# Side-chain swaps in a minibinder against Tn554 transposase A

The target is the core-binding (CB) domain of transposase A from *Staphylococcus aureus* transposon Tn554.

Target sequence: YQLIEPVMKFIKYLDNTGKSPNTIKAYCYHLKLLYEFMEQRGVILNDINFELLADFVGWLRYPSASNVIDLQSKKAIREETTVNTILNVVMSFLDYLS

Starting minibinder: SIRRAFRRLFRRALREAGIERVSKIQAKLAYLQFILEKRARGRAGELPSRREVARIILLVLERIDPELARRRSRALRRIRRQ

Here is the predicted structure of the unmutated complex.
């Protein structure tokens, strides 16, 4: 489990501005999802654009159609409210970096 | 704040273009496009303009709701000129 420099700087910023340890932990988990997506797509942070972020939203709901059981296979793994929360964290992160 | 300024101009542009509603996710993607563009041009922290916001709305709609984009493109382009 390796920390990434832009993420480490953002985490220090969150801590310095008074975010709780539990909030920071949640932010880390959500940013980990972004970096997992980036790894699967073979992209780096500077490659992120609107198209990739739109794809990331779809990936959060349906990361991939596996050979799952027929009648249950169309269930989104994440609710819209959870996707929205993850996007808030990504927004805060990218805003911090800008 | 820049995020609040963007949201205000975004909502105003939607109203002027006769677009009643977009999803929260669509609104967030529009804001993310704005900050990514400002970062790419070395203008991070610069406030949004009405022209930029109208252009970004059209960009987002062309991708995710092209019928709505087609119906409202004239109104959005008129705002961009202002």
């Amino acid at each position: 489990y390796q920390l990434i420099e832009p993420v480490m700087k953002f985490i220090k910023y969150l801590d310095n501005t008074g975010k709780s340890p539990n909030t920071i932990k949640a932010y880390c988990y959500h940013l980990k999802l972004l970096y997992e997506f980036m790894e699967q797509r073979g992209v780096i942070l500077n490659d992120i654009n609107f198209e990739l972020l739109a794809d990331f939203v779809g990936w959060l709901r349906y990361p991939s159609a596996s050979n799952v059981i027929d009648l249950q296979s169309k269930k989104a793994i994440r609710e819209e409210t959870t996707v929205n929360t993850i996007l808030n964290v990504v927004m805060s992160f990218l805003d911090y970096l800008s | 704040s820049i995020r609040r300024a963007f949201r205000r101009l975004f909502r105003r542009a939607l109203r002027e273009a006769g677009i009643e509603r977009v999803s929260k996710i669509q609104a967030k993607l529009a804001y993310l496009q704005f900050i990514l563009e400002k970062r790419a041009r070395g203008r991070a922290g610069e406030l949004p303009s009405r022209r930029e916001v109208a252009r970004i709305i059209l960009l987002v709609l062309e991708r995710i709701d092209p019928e709505l984009a087609r119906r409202r493109s004239r109104a959005l382009r008129r705002i961009r000129r202002q």

Every structure and binding outcome here is a computed prediction, with nothing measured.

## 1. Isoleucine 25 to serine

Swapping isoleucine 25 to serine, in the binder's second helix, puts the variant behind the starting design in the prediction. Ile25 rests against the target's Val57, Glu80, Val83 and Leu87, a mostly nonpolar patch, and with serine the binder cannot be placed reliably. A short, polar side chain probably leaves that patch uncovered. The starting design remains the running best.

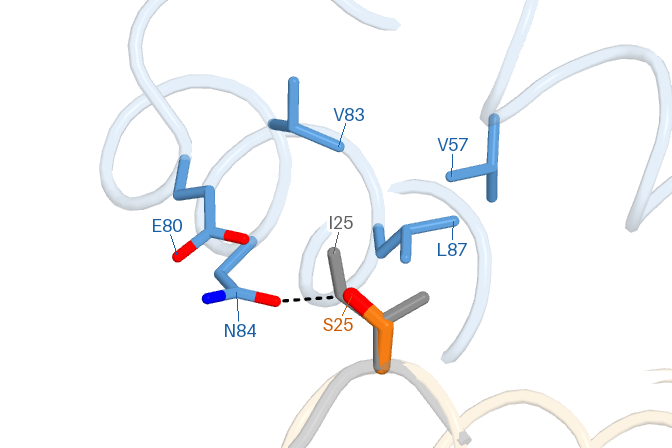
Isoleucine 25 to serine near target Val57, Glu80, Val83 and Leu87, with the old side chain in gray, the new one in orange and target residues in blue. These views use one predicted model apiece and draw its polar contacts as dashes; the text goes by what most predictions agree on, which may be fewer bonds.

## 2. Lysine 28 to leucine

With lysine 28 changed to leucine in helix 2, the binder is predicted to bind far more weakly. Lys28 hydrogen-bonds to the target's Asn84 and Asn88 while lying along Leu87 and Met91. The leucine variant has no dependable binding position. Leucine can offer hydrocarbon, as the lysine stem does, so the missing polar tip is a likely cause.

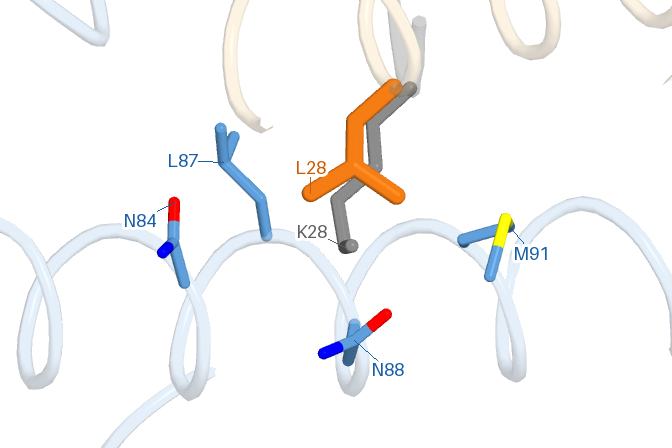
Lysine 28 to leucine, beside target Asn84, Leu87, Asn88 and Met91.

## 3. Lysine 28 to leucine and arginine 63 to glutamate

Combining lysine 28 to leucine with arginine 63 to glutamate underperforms badly in silico. In the running best, Arg63 in helix 3 touches the target's Phe50 and forms a salt bridge with Glu51. Glutamate would put like charges together there, on top of losing the hydrogen bonds from binder Lys28. No convincing complex emerges, but the leucine swap does that alone, so the glutamate's own cost is unknown.

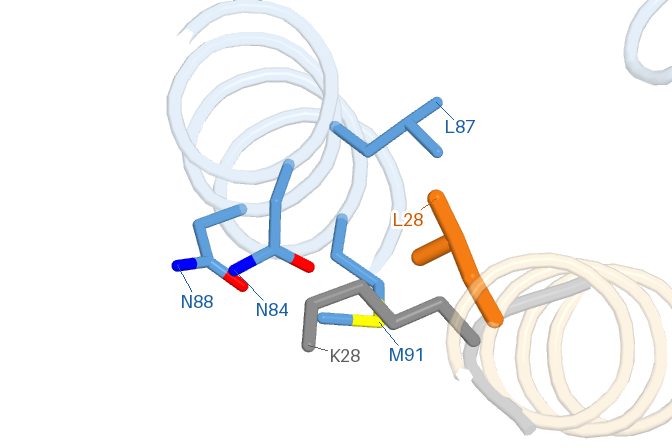
Lysine 28 to leucine near target Asn84, Leu87, Asn88 and Met91, with the variant overlaid on the earlier design's pose.

## 4. Isoleucine 64 to phenylalanine

Changing isoleucine 64 to phenylalanine in helix 3 improves the modelled interface greatly. Ile64 only grazes the target's Phe50, whereas the new ring settles against the target's Ala54. Alanine's small side chain plausibly leaves room that a large, flat ring can fill.

The neighbours adjust as well. Binder Leu29 trades target Phe50 for Val57, binder Gln33 picks up Phe50, and binder Arg63 reaches Ala54, so some of the benefit may come from repacking. Phe64 is carried forward in the new running best.

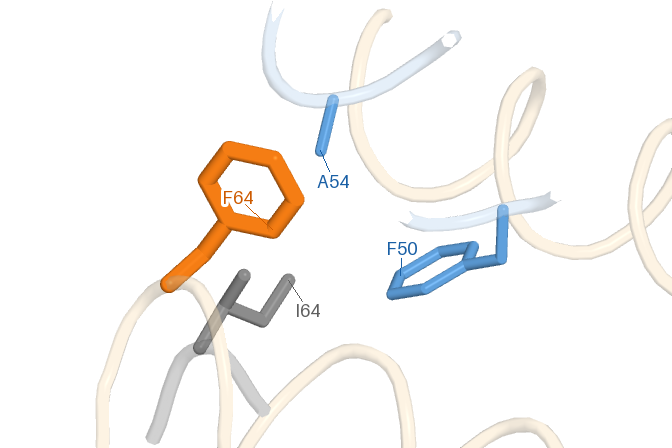
Isoleucine 64 to phenylalanine, with target Phe50 and Ala54.

## 5. Lysine 28 to arginine and leucine 59 to proline

This variant takes lysine 28 to arginine and leucine 59 to proline, and it comes out behind in the prediction. In the running best, Lys28 bonds to the target's Asn84 and touches Met91. Arginine keeps these contacts and adds a hydrogen bond to Asn88 and contact with Leu87.

In binder helix 3, however, Leu59 leans on the target's Phe50, which proline hardly reaches. Proline also tends to disrupt helices, making it the likelier culprit, though neither swap is tested alone. Both are dropped.

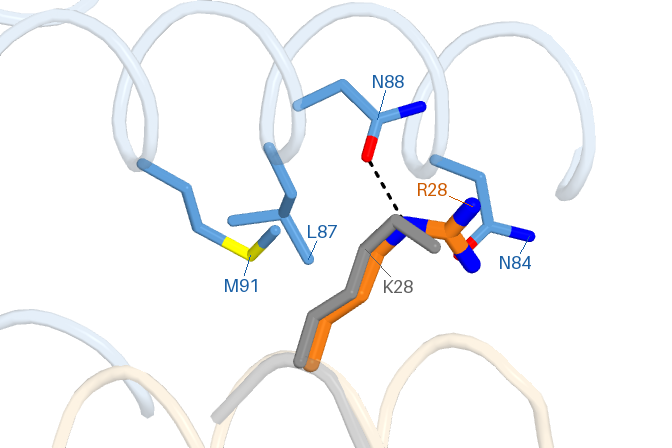
Lysine 28 to arginine, among target Asn84, Leu87, Asn88 and Met91.

## 6. Leucine 29 to arginine and leucine 36 to tyrosine

Two swaps in helix 2, leucine 29 to arginine and leucine 36 to tyrosine, give much weaker predicted binding. Leu29 normally meets the target's Leu53 and Val57, and binder Leu36 meets the target loop residues Ile48 and Asn49. The variant cannot be positioned with confidence. A charge forced against nonpolar side chains could be responsible, as could a bulky ring crowding the loop, and the pair does not separate these possibilities.

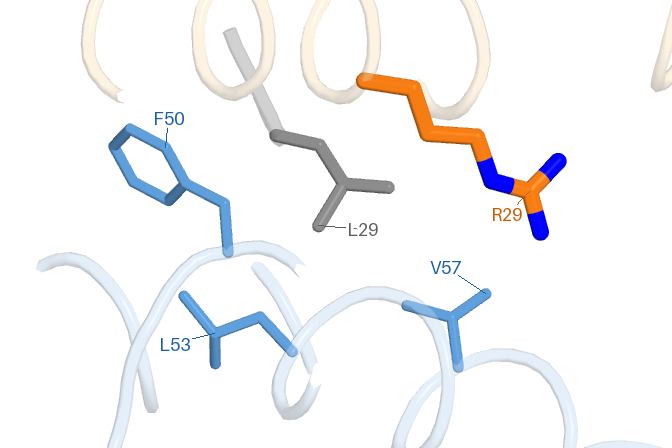
Leucine 29 to arginine, next to target Phe50, Leu53 and Val57.

## 7. Isoleucine 25 to leucine

On swapping isoleucine 25 to leucine, the modelled interface deteriorates sharply. Leucine still touches the target's Glu80 and Val83 and adds Asn84, but it loses the nonpolar Val57 and Leu87. New contacts with target Phe50 elsewhere do not compensate. Since the two side chains are isomers, this patch seems to care about where the chain branches as well as how greasy it is.

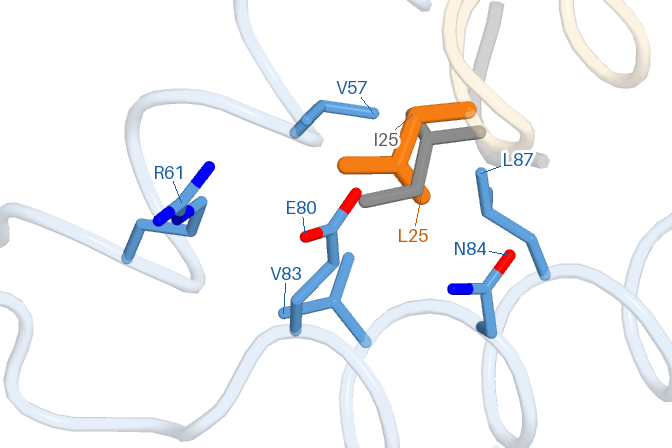
Isoleucine 25 to leucine, with target residues including Val57, Glu80, Val83, Asn84 and Leu87.

## 8. Arginine 7 to phenylalanine

The variant taking arginine 7 to phenylalanine, in helix 1, is predicted to bind more tightly. Arg7 has no consistent partner on the target, while Phe7 lies against the target's Met91. Aromatic rings generally pair well with methionine's flexible, sulfur-containing side chain.

Binder Arg3 also gains a salt bridge to target Asp95, and binder Lys28 and Leu32 reach target Leu87 and Val90 respectively, although binder Arg63 leaves Ala54. The ring may help seat helices 1 and 2 around Met91. This becomes the running best, carrying Phe7 and Phe64.

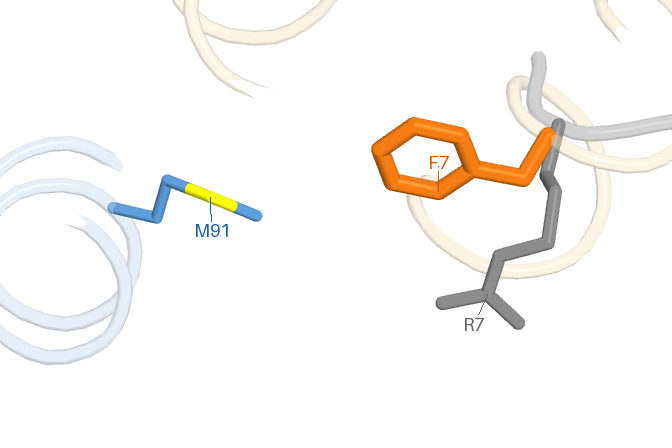
Arginine 7 to phenylalanine, beside target Met91.

## 9. Isoleucine 35 to valine and arginine 80 to isoleucine

Together, isoleucine 35 to valine and arginine 80 to isoleucine outperform the running best in silico. Position 35, in helix 2, touches the target's Leu94 with either side chain. Position 80, in helix 4, has no lasting target contact before or after. The contacts do not explain the gain, and neither swap can be credited alone. Both join the running best.

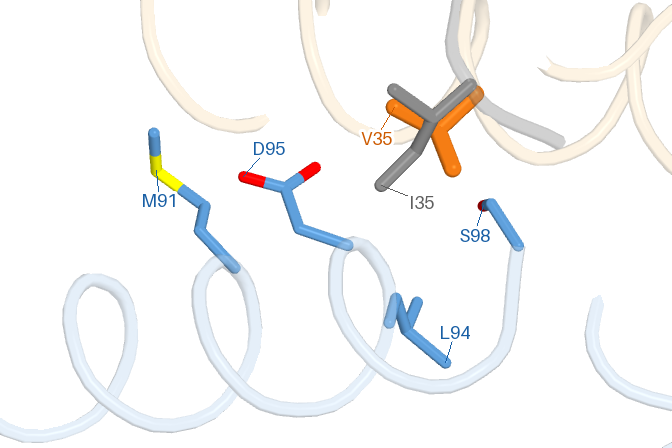
Isoleucine 35 to valine, near target Met91, Leu94, Asp95 and Ser98.

## 10. Valine 60 to glutamate

Changing valine 60 to glutamate in helix 3 weakens predicted binding. Both side chains touch the target's Phe50, but a carboxylate is costly to pull out of water and is probably a poorer partner for that ring. Binder Leu32 also loses target Leu94, and binder Leu36 shifts from target Asn49 to Leu53. New hydrogen bonds from binder Lys28 and Gln33 do not make up the difference, so Val60 stays.

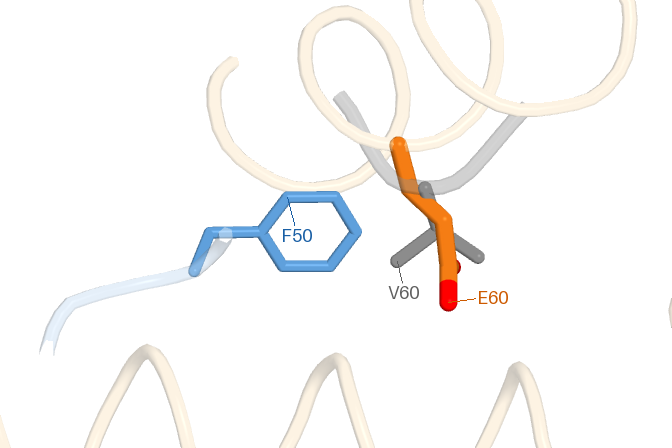
Valine 60 to glutamate, next to target Phe50.

## 11. Leucine 36 to proline

Swapping leucine 36 to proline leaves the variant far behind in the prediction. Leu36 sits against the target's Ile48 and Asn49, while proline only brushes Ile48. Binder Leu32 and Ala44 also lose touch with target Leu94 and Ser98 respectively. Proline has less reach and lacks the backbone NH that a helix uses for hydrogen bonding, so lost packing and a distorted helix 2 may both contribute.

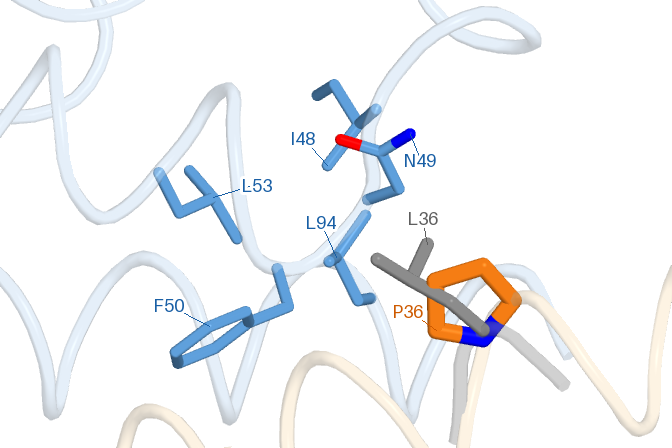
Leucine 36 to proline, with target Ile48, Asn49, Phe50, Leu53 and Leu94.

## 12. Arginine 39 to valine

Taking arginine 39 to valine, further along helix 2, leaves predicted binding essentially unchanged. Arg39 makes only glancing contact with the target's Leu97, and valine touches Ser98 instead. Exchanging one peripheral contact for another appears to matter little, and the positive charge seems dispensable. The running best keeps Arg39.

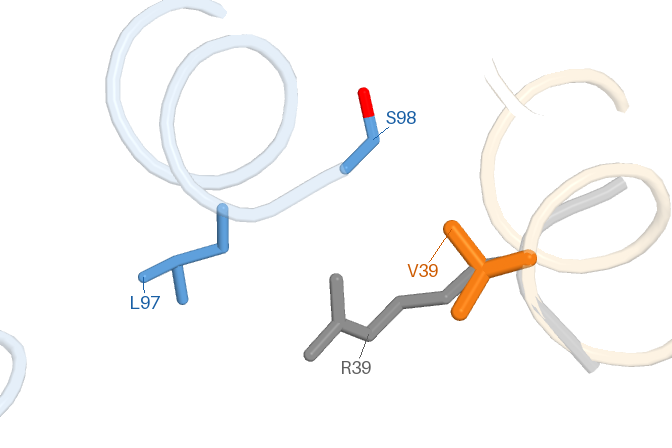
Arginine 39 to valine, beside target Leu97 and Ser98.

## 13. Leucine 32 to proline

The swap of leucine 32 to proline underperforms by a wide margin in silico. From the middle of helix 2, Leu32 fits among the target's Leu53, Val90, Met91 and Leu94, a wholly nonpolar cluster. With proline there is no trustworthy bound arrangement to inspect. The swap probably empties this central site while also disturbing the helix that carries much of the interface.

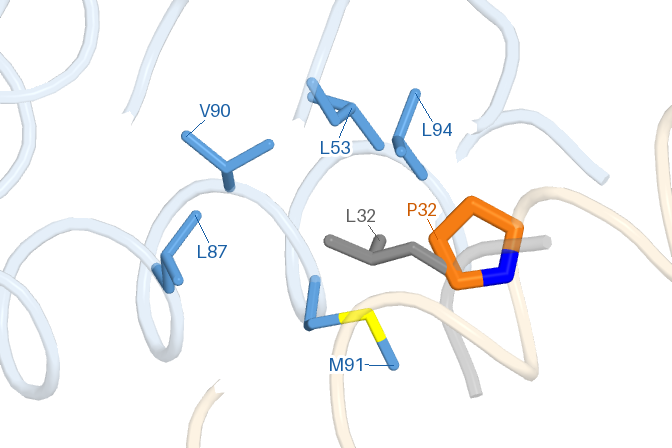
Leucine 32 to proline, among target Leu53, Leu87, Val90, Met91 and Leu94.

## 14. Alanine 44 to serine

With alanine 44 changed to serine in a binder loop, the variant comes out about level in the prediction. Either residue rests against the target's Ser98. The added hydroxyl seems to be tolerated without finding a useful new partner, and Ala44 is retained.

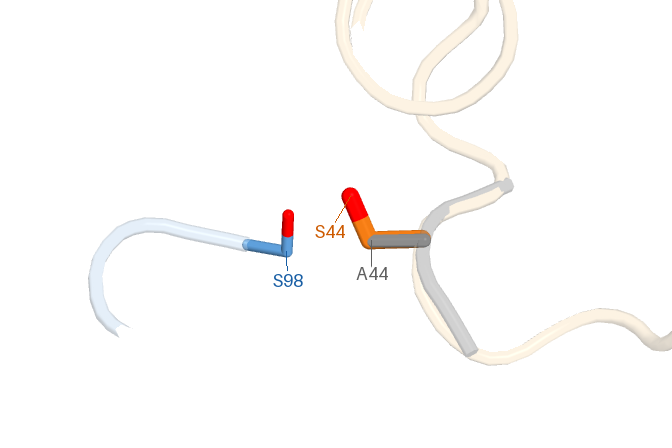
Alanine 44 to serine, next to target Ser98.

## 15. Leucine 36 to isoleucine and arginine 39 to leucine

Pairing leucine 36 to isoleucine with arginine 39 to leucine leaves the modelled interface about as good as before. Ile36 keeps the target's Ile48 and exchanges Asn49 for Leu53 and Leu94. Binder Leu39 lies against target Leu97 and Ser98, while binder Ala44 loses Ser98. Position 36 apparently accepts another aliphatic side chain of the same size, although the two swaps could be offsetting each other. Neither is carried forward.

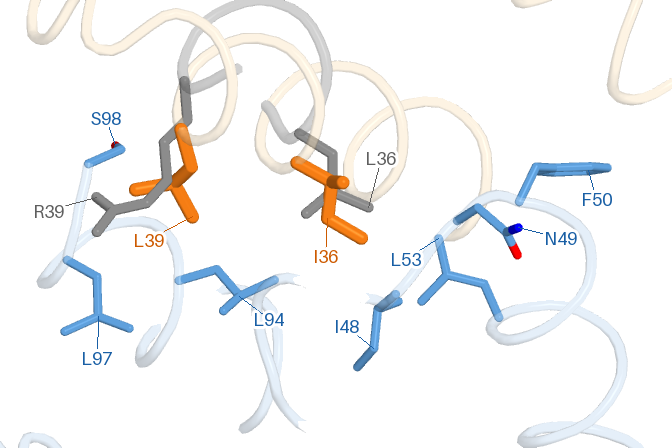
Leucine 36 to isoleucine and arginine 39 to leucine, with target residues including Ile48, Asn49, Leu53, Leu94, Leu97 and Ser98.

## 16. Leucine 36 to serine

Predicted binding is much weaker after swapping leucine 36 to serine. In place of leucine's contact with the target's Ile48 and Asn49, serine merely skims Ile48, Leu53 and Leu94. A new hydrogen bond from binder Gln33 to the backbone of target Phe50 does not rescue it. Serine keeps a normal backbone, which suggests that losing nonpolar bulk here is damaging even without proline's effect on the helix.

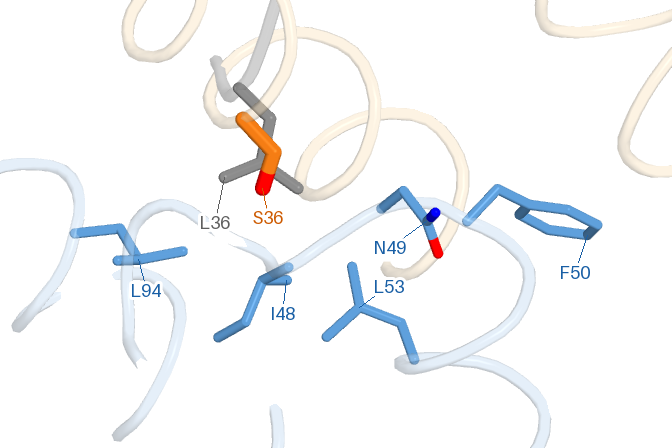
Leucine 36 to serine, near target Ile48, Asn49, Phe50, Leu53 and Leu94.

## 17. Tyrosine 31 to valine

Changing tyrosine 31 to valine in helix 2 makes the modelled interface deteriorate severely. Tyr31 lies across the target's Met91 and Asp95 and hydrogen-bonds to the aspartate, whereas valine retains only Met91.

The losses spread: binder Phe7 leaves Met91, binder Ile25 leaves target Leu87, and the hydrogen bond from binder Lys28 moves from target Asn84 to Asn88. A broad ring with a polar tip seems well suited to this boundary between nonpolar and charged surface.

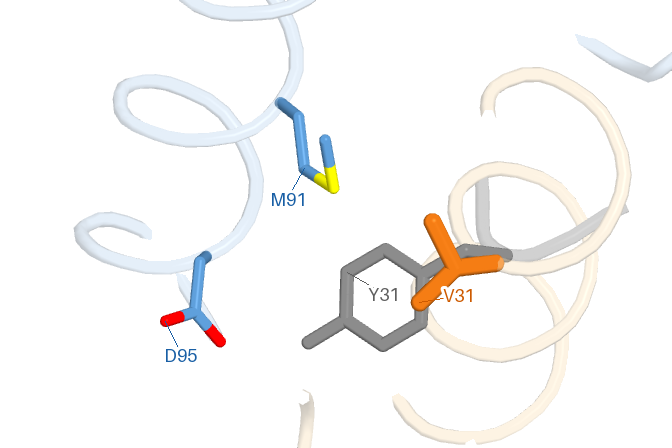
Tyrosine 31 to valine, beside target Met91 and Asp95.

## 18. Leucine 32 to tryptophan

Swapping leucine 32 to tryptophan puts the variant far behind the running best in the prediction. Tryptophan keeps the target's Leu53, Met91 and Leu94, but gives up Val90 and touches Asn49. In binder helix 1, Arg3 and Phe7 both lose Met91, and the salt bridge to target Asp95 breaks. Although hydrogen bonds appear elsewhere, the indole is probably too large for the site and may push helix 1 away.

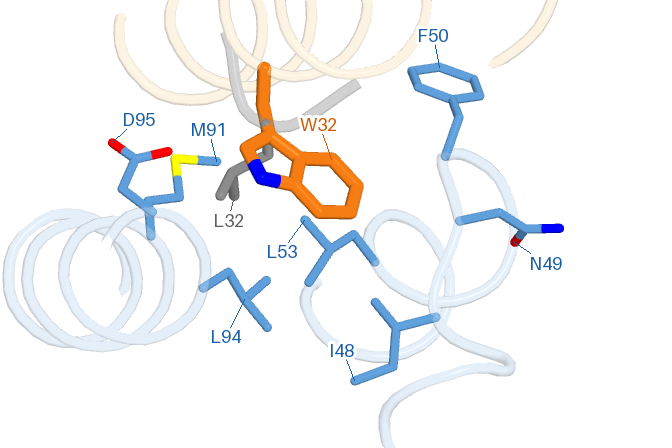
Leucine 32 to tryptophan, with target residues including Asn49, Leu53, Met91, Leu94 and Asp95.

## The overall best and what the target wants

Variant 9 is the overall best. It carries arginine 7 to phenylalanine, isoleucine 35 to valine, isoleucine 64 to phenylalanine and arginine 80 to isoleucine. Its interface is modelled with confidence, and it comes out far ahead of the start in the prediction.

Final sequence: SIRRAFFRLFRRALREAGIERVSKIQAKLAYLQFVLEKRARGRAGELPSRREVARIILLVLERFDPELARRRSRALRRIIRQ

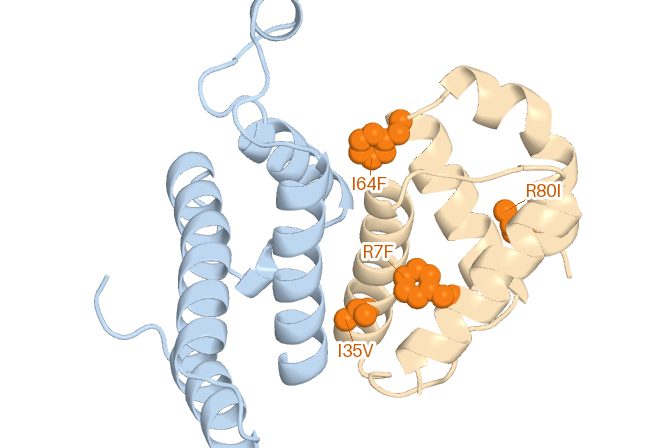
The whole final complex, with the target in pale blue, the binder in pale orange and side chains that differ from the start as orange spheres.

The predictions favor closely fitted aliphatic side chains along binder helix 2. That means isoleucine at 25 for target Val57, Val83 and Leu87, leucine at 32 for the cluster around target Val90 and Leu94, and leucine or possibly isoleucine at 36 for target Ile48. Binder Leu29 completes this stripe, though it is never varied alone. Alongside it, the favored residues combine packing with hydrogen bonding: binder Lys28 with target Asn84, and binder Tyr31 with target Asp95.

On the flanking helices, the predictions favor phenylalanine at 64 against target Ala54 and at 7 against target Met91, and valine over glutamate at 60 beside target Phe50. Binder Arg3 and Arg63 supply salt bridges to the target's acidic residues. Binder Val35 and Ile80 are supported only as a pair, while positions 39 and 44 tolerate the swaps tried.

The changes to avoid, by these predictions, are proline in the contacting helices, small polar or charged residues on the nonpolar patches, loss of the polar tips at 28 and 31, and tryptophan's bulk at 32. Even a conservative swap needs checking for shape, as leucine at 25 shows.